# Nanobody substitutions against a dinitrogenase iron-molybdenum cofactor biosynthesis domain-containing protein

The target is a dinitrogenase iron-molybdenum cofactor biosynthesis domain-containing protein.

Target sequence, possibly a single domain of the protein: MIKVAFFTNDLKTIDAHFGSSEQFMVYDVDTNGSTLLGVVLTGEERTEGRVALLQEEGIDMLYCIEIGPAAAAKVVNSKIFPMKYKTAVSIEEELEKLSTMLGSNPPPFIQKIIEKRG

Starting nanobody (VHH), numbered sequentially along the chain: EVQLVESGGGLVQPGGSLTLSCAASGFSSKNYQFAWYRQAPGKKRELVAFIANNGETVYMDSVKGRFTISRDNAKNSVYLQMNSLRAEDTAVYYCAAQRRRGLHPSWGQGTLVTVSS

Co-folded model of the target and the binder:
């Protein structure tokens, strides 16, 4: 099971920039599917505060439309993997892809997340 | 301290309808987001419906078009209207409240919904 964050304005697509989004959705994902845990409001938090929110919720991966290089470095230094998209994509479709990948052939960085969680 | 009390569960036939209610106390509901979750025997707890404090909603695919979540902030209440019920909707339904910041939801005790002929 891994915990993932989707930066989203409409609660349906990955359409928001890490630094300017007002919210992110949090899901638990495993080989059987996904469970929405809730929506975190970022408020007026800047990069450091947004990373702290992600850490408080135990986020392993985040999904966004864009993230600046300095912010990305801070996210990675906090052991969180950022997935960046150039165009808005469906959260539901990405959850299905992730769940399927977890059950078949997860890449090394996901294997490391799973091992760390035990 | 946040308290959530679900009600409205019961036995209903397939194709029937049921309205679940969740009374919330110990907080101002405008600062909270609400959801209904359900857990069938041997299954993980899963989100059924979510409503943000701005009124935006999310539904699981299997209930879209059949279930409606709503909130009444004046009454500190959340509702789940369930229509066209199916046997697979049988579960304990939980109301959840979550602050706008953070993901540590408060849970109710649950209300059982049984859909059986």
């Amino acid at each position: 099971m891994i915990k993932v964050a989707f930066f989203t304005n409409d609660l349906k697509t990955i359409d928001a920039h890490f630094g300017s989004s007002e919210q992110f959705m949090v899901y638990d994902v495993d080989t059987n599917g996904s469970t929405l845990l809730g929506v975190v409001l970022t408020g007026e938090e800047r990069t450091e505060g947004r990373v702290a929110l992600l850490q408080e919720e135990g986020i392993d991966m985040l999904y966004c439309i864009e993230i600046g290089p300095a912010a990305a470095a801070k996210v990675v230094n906090s052991k969180i993997f950022p997935m960046k998209y150039k165009t808005a994509v469906s959260i539901e479709e990405e959850l299905e892809k992730l769940s399927t990948m977890l059950g078949s052939n997860p890449p090394p960085f996901i294997q490391k997340i799973i091992e760390k969680r035990g | 301290e946040v308290q959530l009390v679900e009600s409205g569960g019961g036995l209903v036939q397939p194709g029937g309808s049921l309205t679940l209610s969740c009374a919330a106390s110990g907080f101002s509901s405008k600062n909270y987001q609400f959801a209904w979750y359900r857990q069938a025997p041997g299954k993980k707890r899963e989100l059924v419906a979510f409503i943000a404090n701005n009124g935006e909603t999310v539904y699981m695919d299997s209930v879209k078009g059949r279930f409606t979540i709503s909130r009444d902030n004046a009454k500190n209440s959340v509702y789940l209207q369930m229509n066209s019920l199916r046997a697979e909707d049988t579960a304990v339904y939980y109301c959840a409240a979550q602050r706008r910041r953070g993901l540590h939801p408060s849970w109710g005790q649950g209300t059982l919904v049984t859909v059986s002929s």

Every structure here is a prediction, and the binding outcomes are computed from the modelled interfaces, not measured.

1. The binder takes Glu56Gln in CDR2 and His104Leu in CDR3, which remove a negative charge and replace a polar ring with an aliphatic side chain. The starting design, which serves as the reference, cannot be placed reliably on the target, so neither old residue has known partners. The mutant ranks about the same and is not kept. Its placement is also uncertain, leaving no contacts to interpret.

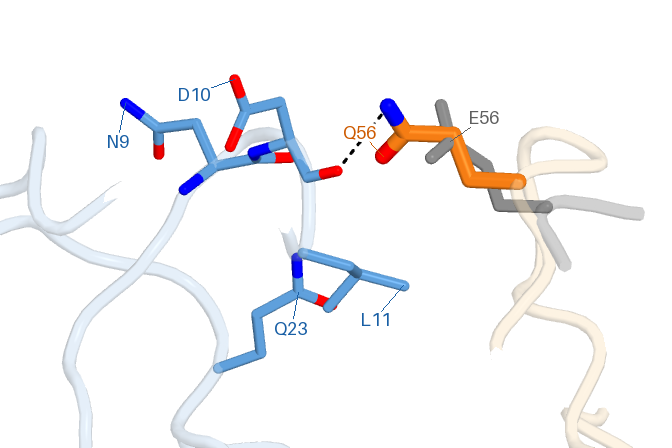
Binder Glu56Gln with target Asn9, Asp10, Leu11 and Gln23; in the close-ups the old side chain is gray, the new one orange and target residues blue. Throughout, dashed lines are the polar contacts of just the one model drawn; the discussion ignores those that don't recur across predictions.

2. Arg101Asn and Leu103Ala shorten two side chains in the binder's CDR3, neither of which has assignable contacts in the reference. Predicted affinity falls. The mutant has no dependable pose either, and the cost could come from the lost charge, the lost hydrophobic bulk or both.

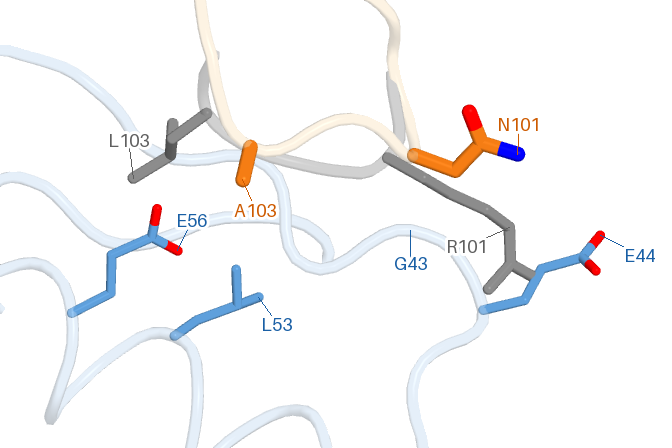
Arg101Asn and Leu103Ala with target Gly43, Glu44, Leu53 and Glu56, the old binder superposed on the new pose.

3. Gln98Arg adds a positive charge to CDR3, while Arg100Lys exchanges one basic residue for another. What the old residues touch is unresolved. This mutant ranks worse than the reference. With no trustworthy model of either complex, the drop cannot be traced to a contact or to one substitution.

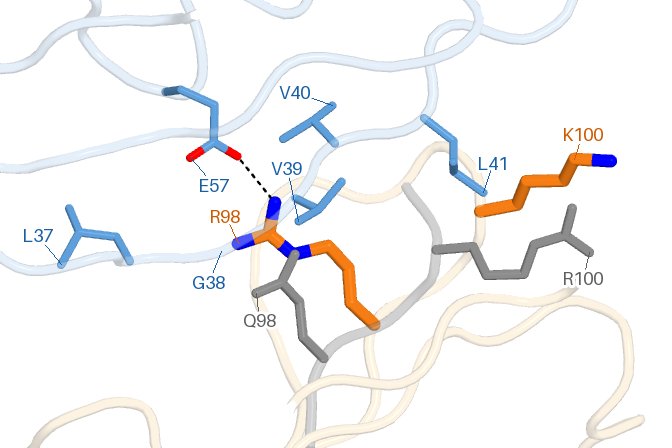
Gln98Arg and Arg100Lys with target Leu37 through Leu41 and Glu57.

4. Arg101Thr puts a small, branched, neutral residue in place of the CDR3 arginine, whose partners are undefined. The substitution is predicted to be harmless but brings no gain, so the reference stands. The binding mode remains unsettled.

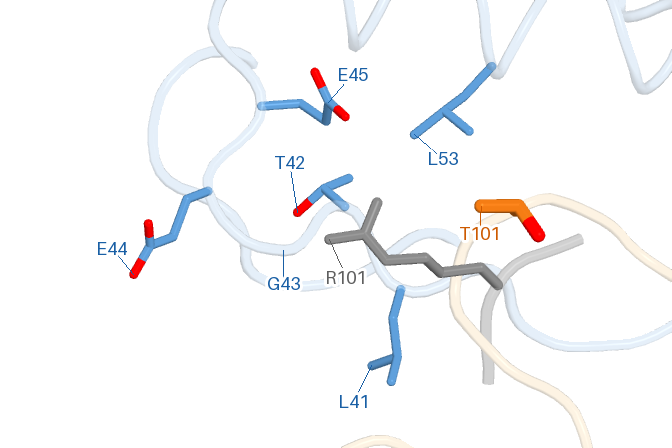
Arg101Thr with target Leu41 through Glu45 and Leu53.

5. Phe50Tyr adds a hydroxyl to an aromatic ring in CDR2 and comes with Arg101Asn in CDR3. Neither original side chain can be located against the target. The pair is predicted to diminish binding. No reliable contacts explain why, and neither substitution is tested alone in this background.

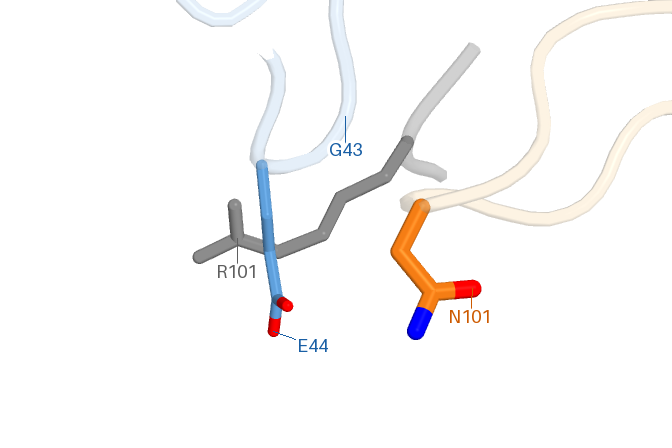
Arg101Asn with target Gly43 and Glu44, the old binder overlaid on the new pose.

6. Arg101Lys keeps the positive charge at this CDR3 position but carries it on an amine; the arginine has no established partner. Predicted affinity is essentially unchanged, and the lysine is not adopted. Like threonine, it leaves the nanobody without a well-defined position on the target.

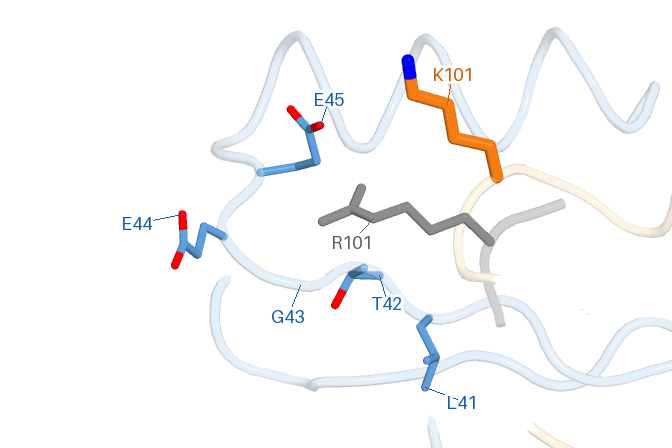
Arg101Lys with the target stretch from Leu41 to Glu45.

7. Arg101Lys is now combined with Leu103Asp, which turns a hydrophobic CDR3 residue into an acid. The reference offers no firm contacts for either position. The combination is predicted to be harmful. Because lysine alone makes little difference, the aspartate is the likelier cause, although the pose is too uncertain to show what it disturbs.

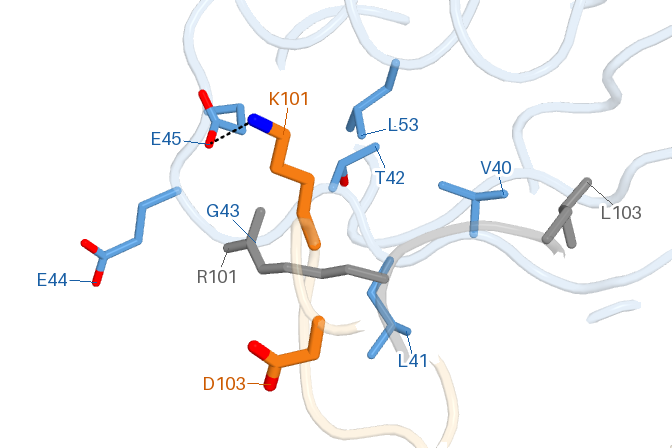
Arg101Lys and Leu103Asp with target Val40 through Glu45 and Leu53.

8. Arg101Asp reverses the charge of the CDR3 arginine, whose surroundings are still undetermined. The mutant ranks worse. It yields no credible pose, but the tolerance of threonine and lysine suggests that, in this background, gaining an acid matters more than losing the arginine.

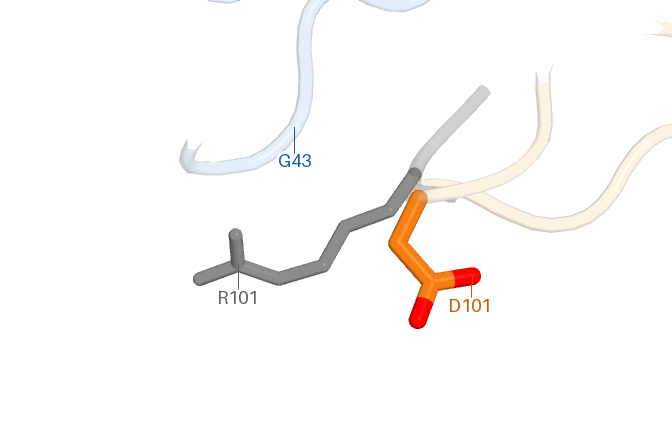
Arg101Asp with target Gly43, the old binder superposed on the new pose.

9. Asn53Ser makes a polar side chain in the binder's CDR2 smaller. No target partner can be assigned to the asparagine. The ranking hardly moves, and the starting design remains the reference. The mutant's placement is also doubtful, so it reveals little about the position.

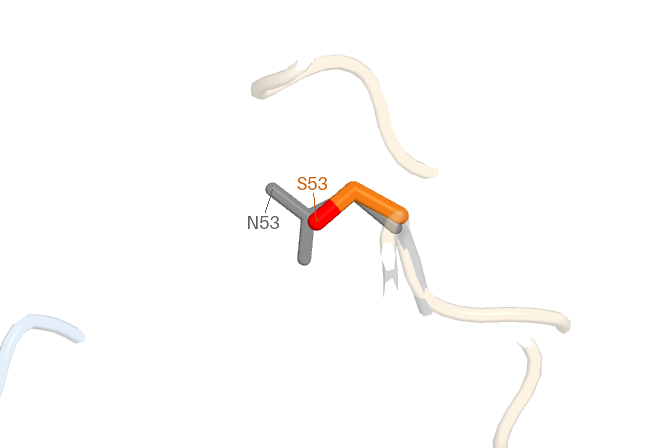
Asn53Ser, with the old binder overlaid on the new pose and no target residue near enough to draw.

10. Arg100Pro replaces a flexible, charged CDR3 residue of unknown contacts with a ring that restricts the backbone. Predicted affinity rises sharply, and this mutant becomes the reference. The complex now has a defined pose, in which binder Pro100 rests against Leu41, on a target strand, and the two residues share a main-chain hydrogen bond. Proline has no amide hydrogen, so its carbonyl must be the acceptor. The ring probably holds CDR3 in a shape that fits the strand, though removing the arginine may also help.

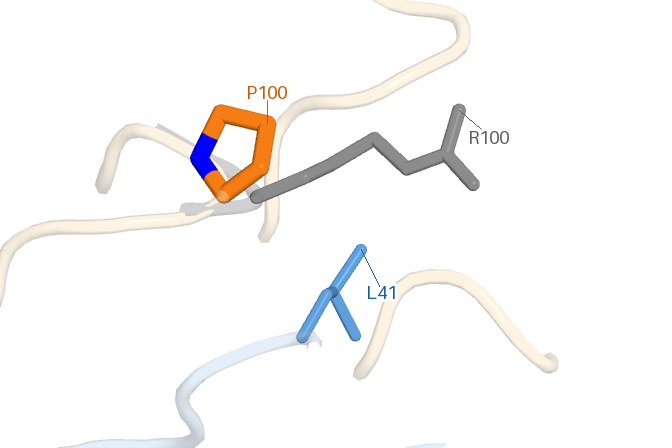
Arg100Pro with target Leu41.

11. Val58Asp changes a CDR2 residue that, in the new reference, nestles against target Leu11 and Leu36. The mutant ranks far worse. It can no longer be placed with confidence. A likely reason is that a carboxylate pressed against leucines would give up its water without finding a polar partner, whereas valine suits such a patch.

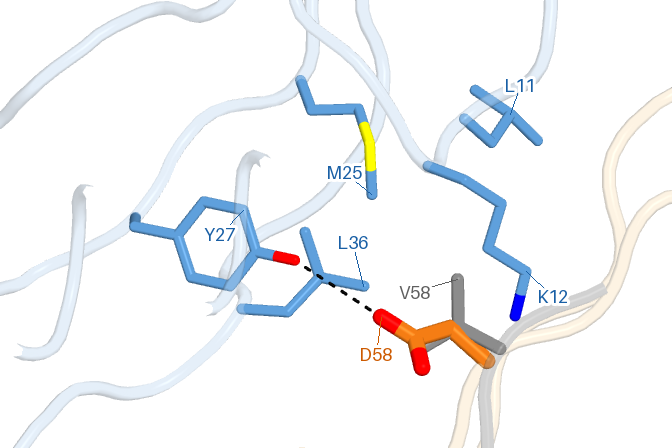
Val58Asp with target Leu11, Lys12, Met25, Tyr27 and Leu36.

12. Phe50Ile and Arg101Asp are made together. Binder Phe50 lies over target Leu36, Gly38 and Val39. Binder Arg101 hydrogen-bonds to the backbone of target Leu41 and Thr42, leans on Leu53 and Glu45, and forms a salt bridge with that glutamate. The substitutions are predicted to diminish binding greatly. The defined pose is lost. Isoleucine may cover the strand less well than a flat ring, and aspartate may be repelled by target Glu45, but their shares cannot be separated.

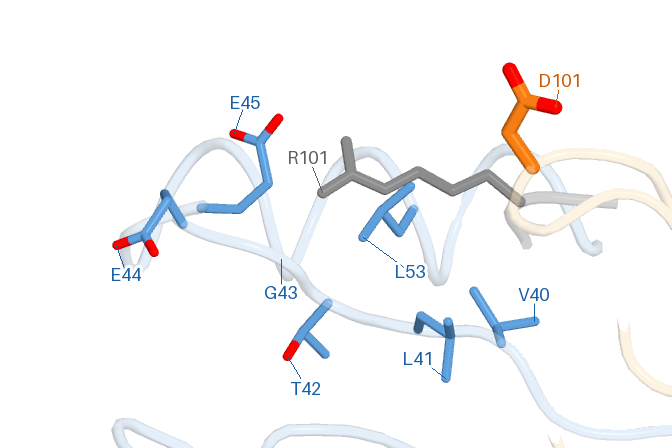
Arg101Asp with target Val40 through Glu45 and Leu53, the mutant superposed on the reference pose.

13. Arg101Asn, on its own, replaces the arginine that reaches target Glu45, Leu53 and the backbone of Leu41 and Thr42. Predicted affinity falls steeply. The asparagine only grazes target Val40, Leu41 and Leu53. Binder Leu103 gains a backbone hydrogen bond to target Glu57, but CDR2 loosens: Asn53 leaves target Leu41, and Asn54 and Thr57 lose their hydrogen bonds to target Asn9 and Lys12, respectively. A short, neutral amide seems unable to stand in for arginine in this pose.

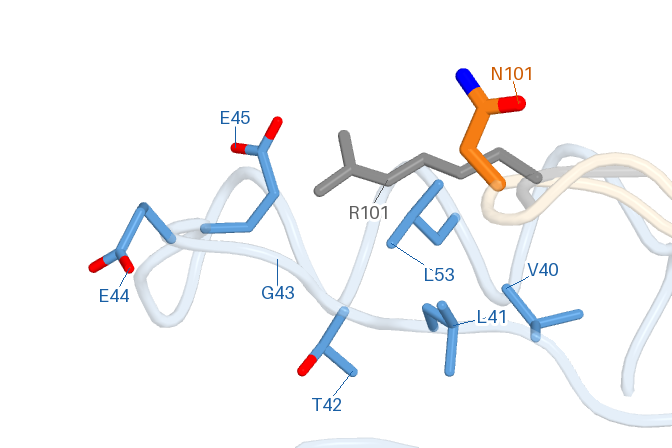
Arg101Asn with target Val40 through Glu45 and Leu53.

14. Asn31Trp in CDR1 and Arg101Tyr in CDR3 introduce large aromatic side chains. Binder Asn31 only brushes target Leu41, while Arg101 holds the salt bridge to target Glu45 and the hydrogen bonds to the nearby backbone. The mutant ranks far below the reference. No reliable pose emerges. Loss of the arginine's polar contacts could be enough to explain this, but crowding by tryptophan cannot be excluded.

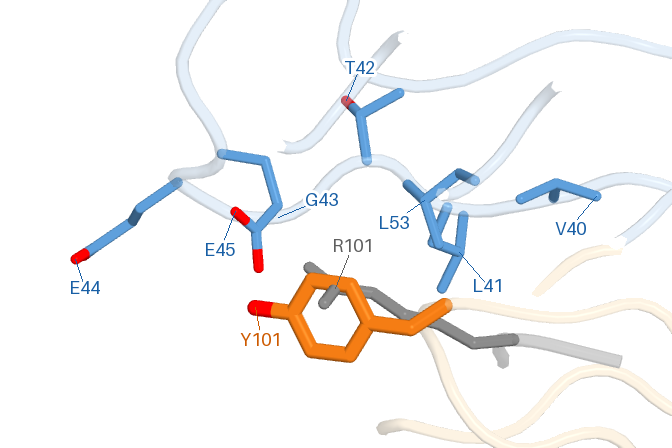
Arg101Tyr with target Leu53 and the stretch from Val40 to Glu45.

15. Gln33Asn removes one methylene from a CDR1 side chain that sits against target Val39 and hydrogen-bonds to its backbone. The substitution is predicted to be very harmful. Asn33 makes only a glancing contact with target Leu41, and binder Gln98 now bonds to the Val39 backbone instead. Binder Phe50 also loses target Gly38, Asn53 loses target Leu41, and Asn54 loses its hydrogen bond to target Asn9. The amide apparently needs glutamine's length to reach the strand without the interface rearranging.

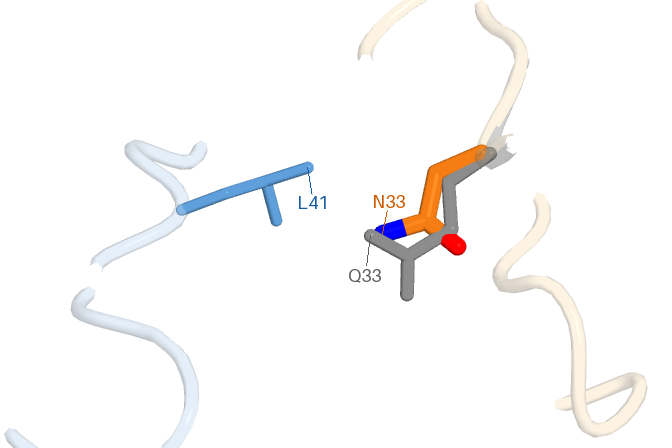
Gln33Asn with target Leu41, the old binder overlaid on the new pose.

16. Arg101Gln puts a neutral amide where the arginine engages target Leu41, Thr42, Glu45 and Leu53. The mutant ranks worse, though by less than Arg101Asn does against the same reference. Glutamine keeps the hydrogen bond to the Thr42 backbone and the contact with Leu53, but lacks the salt bridge and the bond to Leu41. Binder Leu103 gains a backbone hydrogen bond to target Glu57, while binder Asn54 and Thr57 lose their bonds to target Asn9 and Lys12. Greater reach plausibly explains why glutamine preserves more than asparagine.

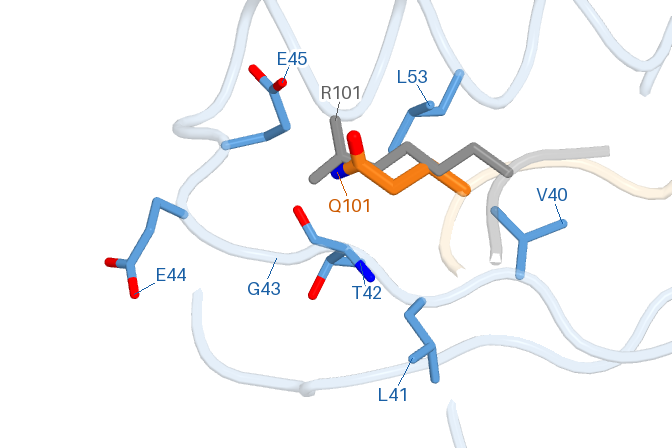
Arg101Gln with target Val40 through Glu45 and Leu53.

17. Arg101Lys and Leu103Ile are both conservative CDR3 substitutions. The arginine bridges to target Glu45 and bonds to the Leu41 and Thr42 backbone, and the leucine fits among target Val26, Leu37, Gly38, Val40 and Glu57. Predicted affinity falls, so Arg100Pro alone remains the reference. Lys101 retains the salt bridge and touches target Leu53 but makes no backbone hydrogen bonds, and Ile103 keeps all the leucine's partners except Val40. Binder Asn54 also loses its bond to target Asn9. The missing guanidinium, the altered branching or both may be responsible.

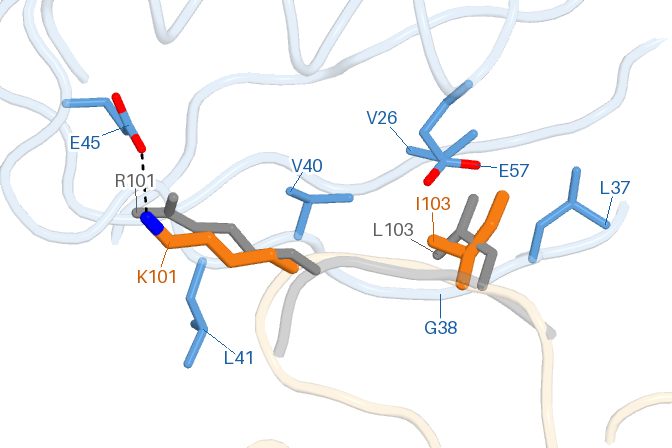
Arg101Lys and Leu103Ile with target Val26, Leu37, Gly38, Val40, Leu41, Glu45 and Glu57.

18. Asn53Val in CDR2 is paired with Gly102His in CDR3. Binder Asn53 rests on target Leu41, and Gly102 scarcely reaches target Glu57. The pair is predicted to boost binding greatly, and the mutant becomes the reference. His102 lies against target Glu56 and hydrogen-bonds to it, and the backbones of His102 and Leu103 both bond to target Glu57. Val53 has no persistent target contact. Elsewhere in CDR2, Asn54 loses its bond to target Asn9, and the binder's own Glu56 gives up its contact with target Asp10 and its salt bridge with target Lys12. The new hold on the target helix probably outweighs these losses, but neither substitution is tested alone, so the gain belongs to the pair.

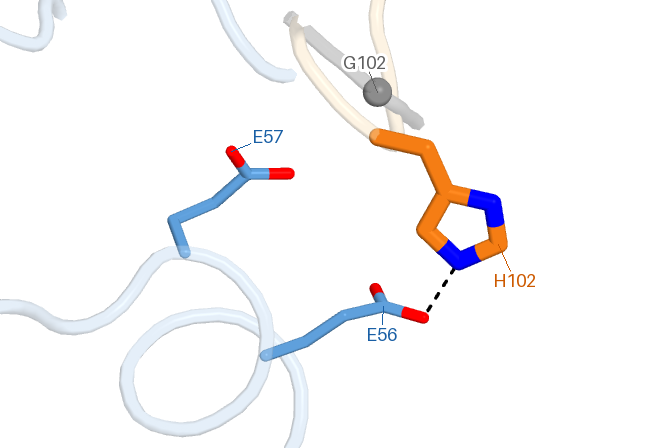
Gly102His with target Glu56 and Glu57.

The best design overall is mutant 18, which carries Asn53Val, Arg100Pro and Gly102His. It ranks far better than the starting nanobody, and its interface is predicted with confidence.

Final sequence: EVQLVESGGGLVQPGGSLTLSCAASGFSSKNYQFAWYRQAPGKKRELVAFIAVNGETVYMDSVKGRFTISRDNAKNSVYLQMNSLRAEDTAVYYCAAQRPRHLHPSWGQGTLVTVSS

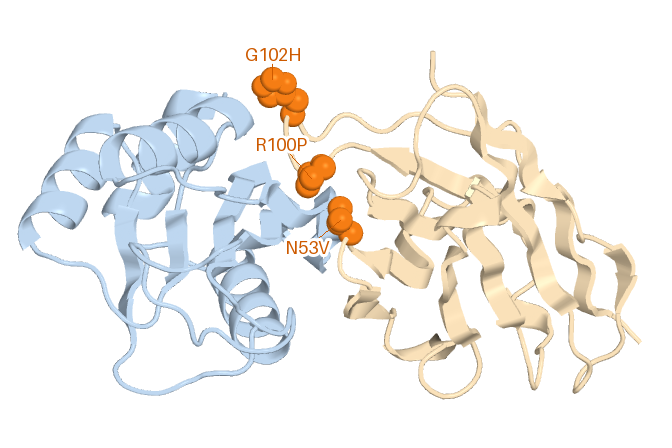
The whole final complex, with the target in pale blue, the binder in pale orange and the side chains that differ from the start as orange spheres.

The predictions favor a binder that covers the target's hydrophobic strand from Leu36 to Leu41 and hydrogen-bonds to its backbone. Proline at binder position 100, against target Leu41, gives the only large gain traceable to a single substitution. Position 33 needs the reach of glutamine to bond to target Val39, and binder Gln98 bonds to the backbone of target Leu37. The nonpolar cover comes from binder Leu47, Phe50 and Val58 around target Leu36, and from binder Leu103 against target Val26, Leu37 and Val40.

Beside the strand, the models favor basic or hydrogen-bonding side chains facing the target's glutamates. Arginine is the preferred residue among those tried at binder position 101 once Pro100 is present. It stays against target Leu53, although its salt bridge moves from target Glu45 to target Glu56 in the final design, where binder His102 engages the same helix. In the framework, binder Lys64 pairs with target Glu92, while binder Asp61 brings a like charge close to that glutamate, with untested effect.

The predictions argue against an acid at binder position 58 or 101, and probably at 103, and against shortening Gln33 or trading Arg101 for a neutral amide. Replacements of Phe50 and Leu103 all rank worse, but always alongside another substitution, so the case for keeping an aromatic ring and a leucine there rests partly on their modelled packing.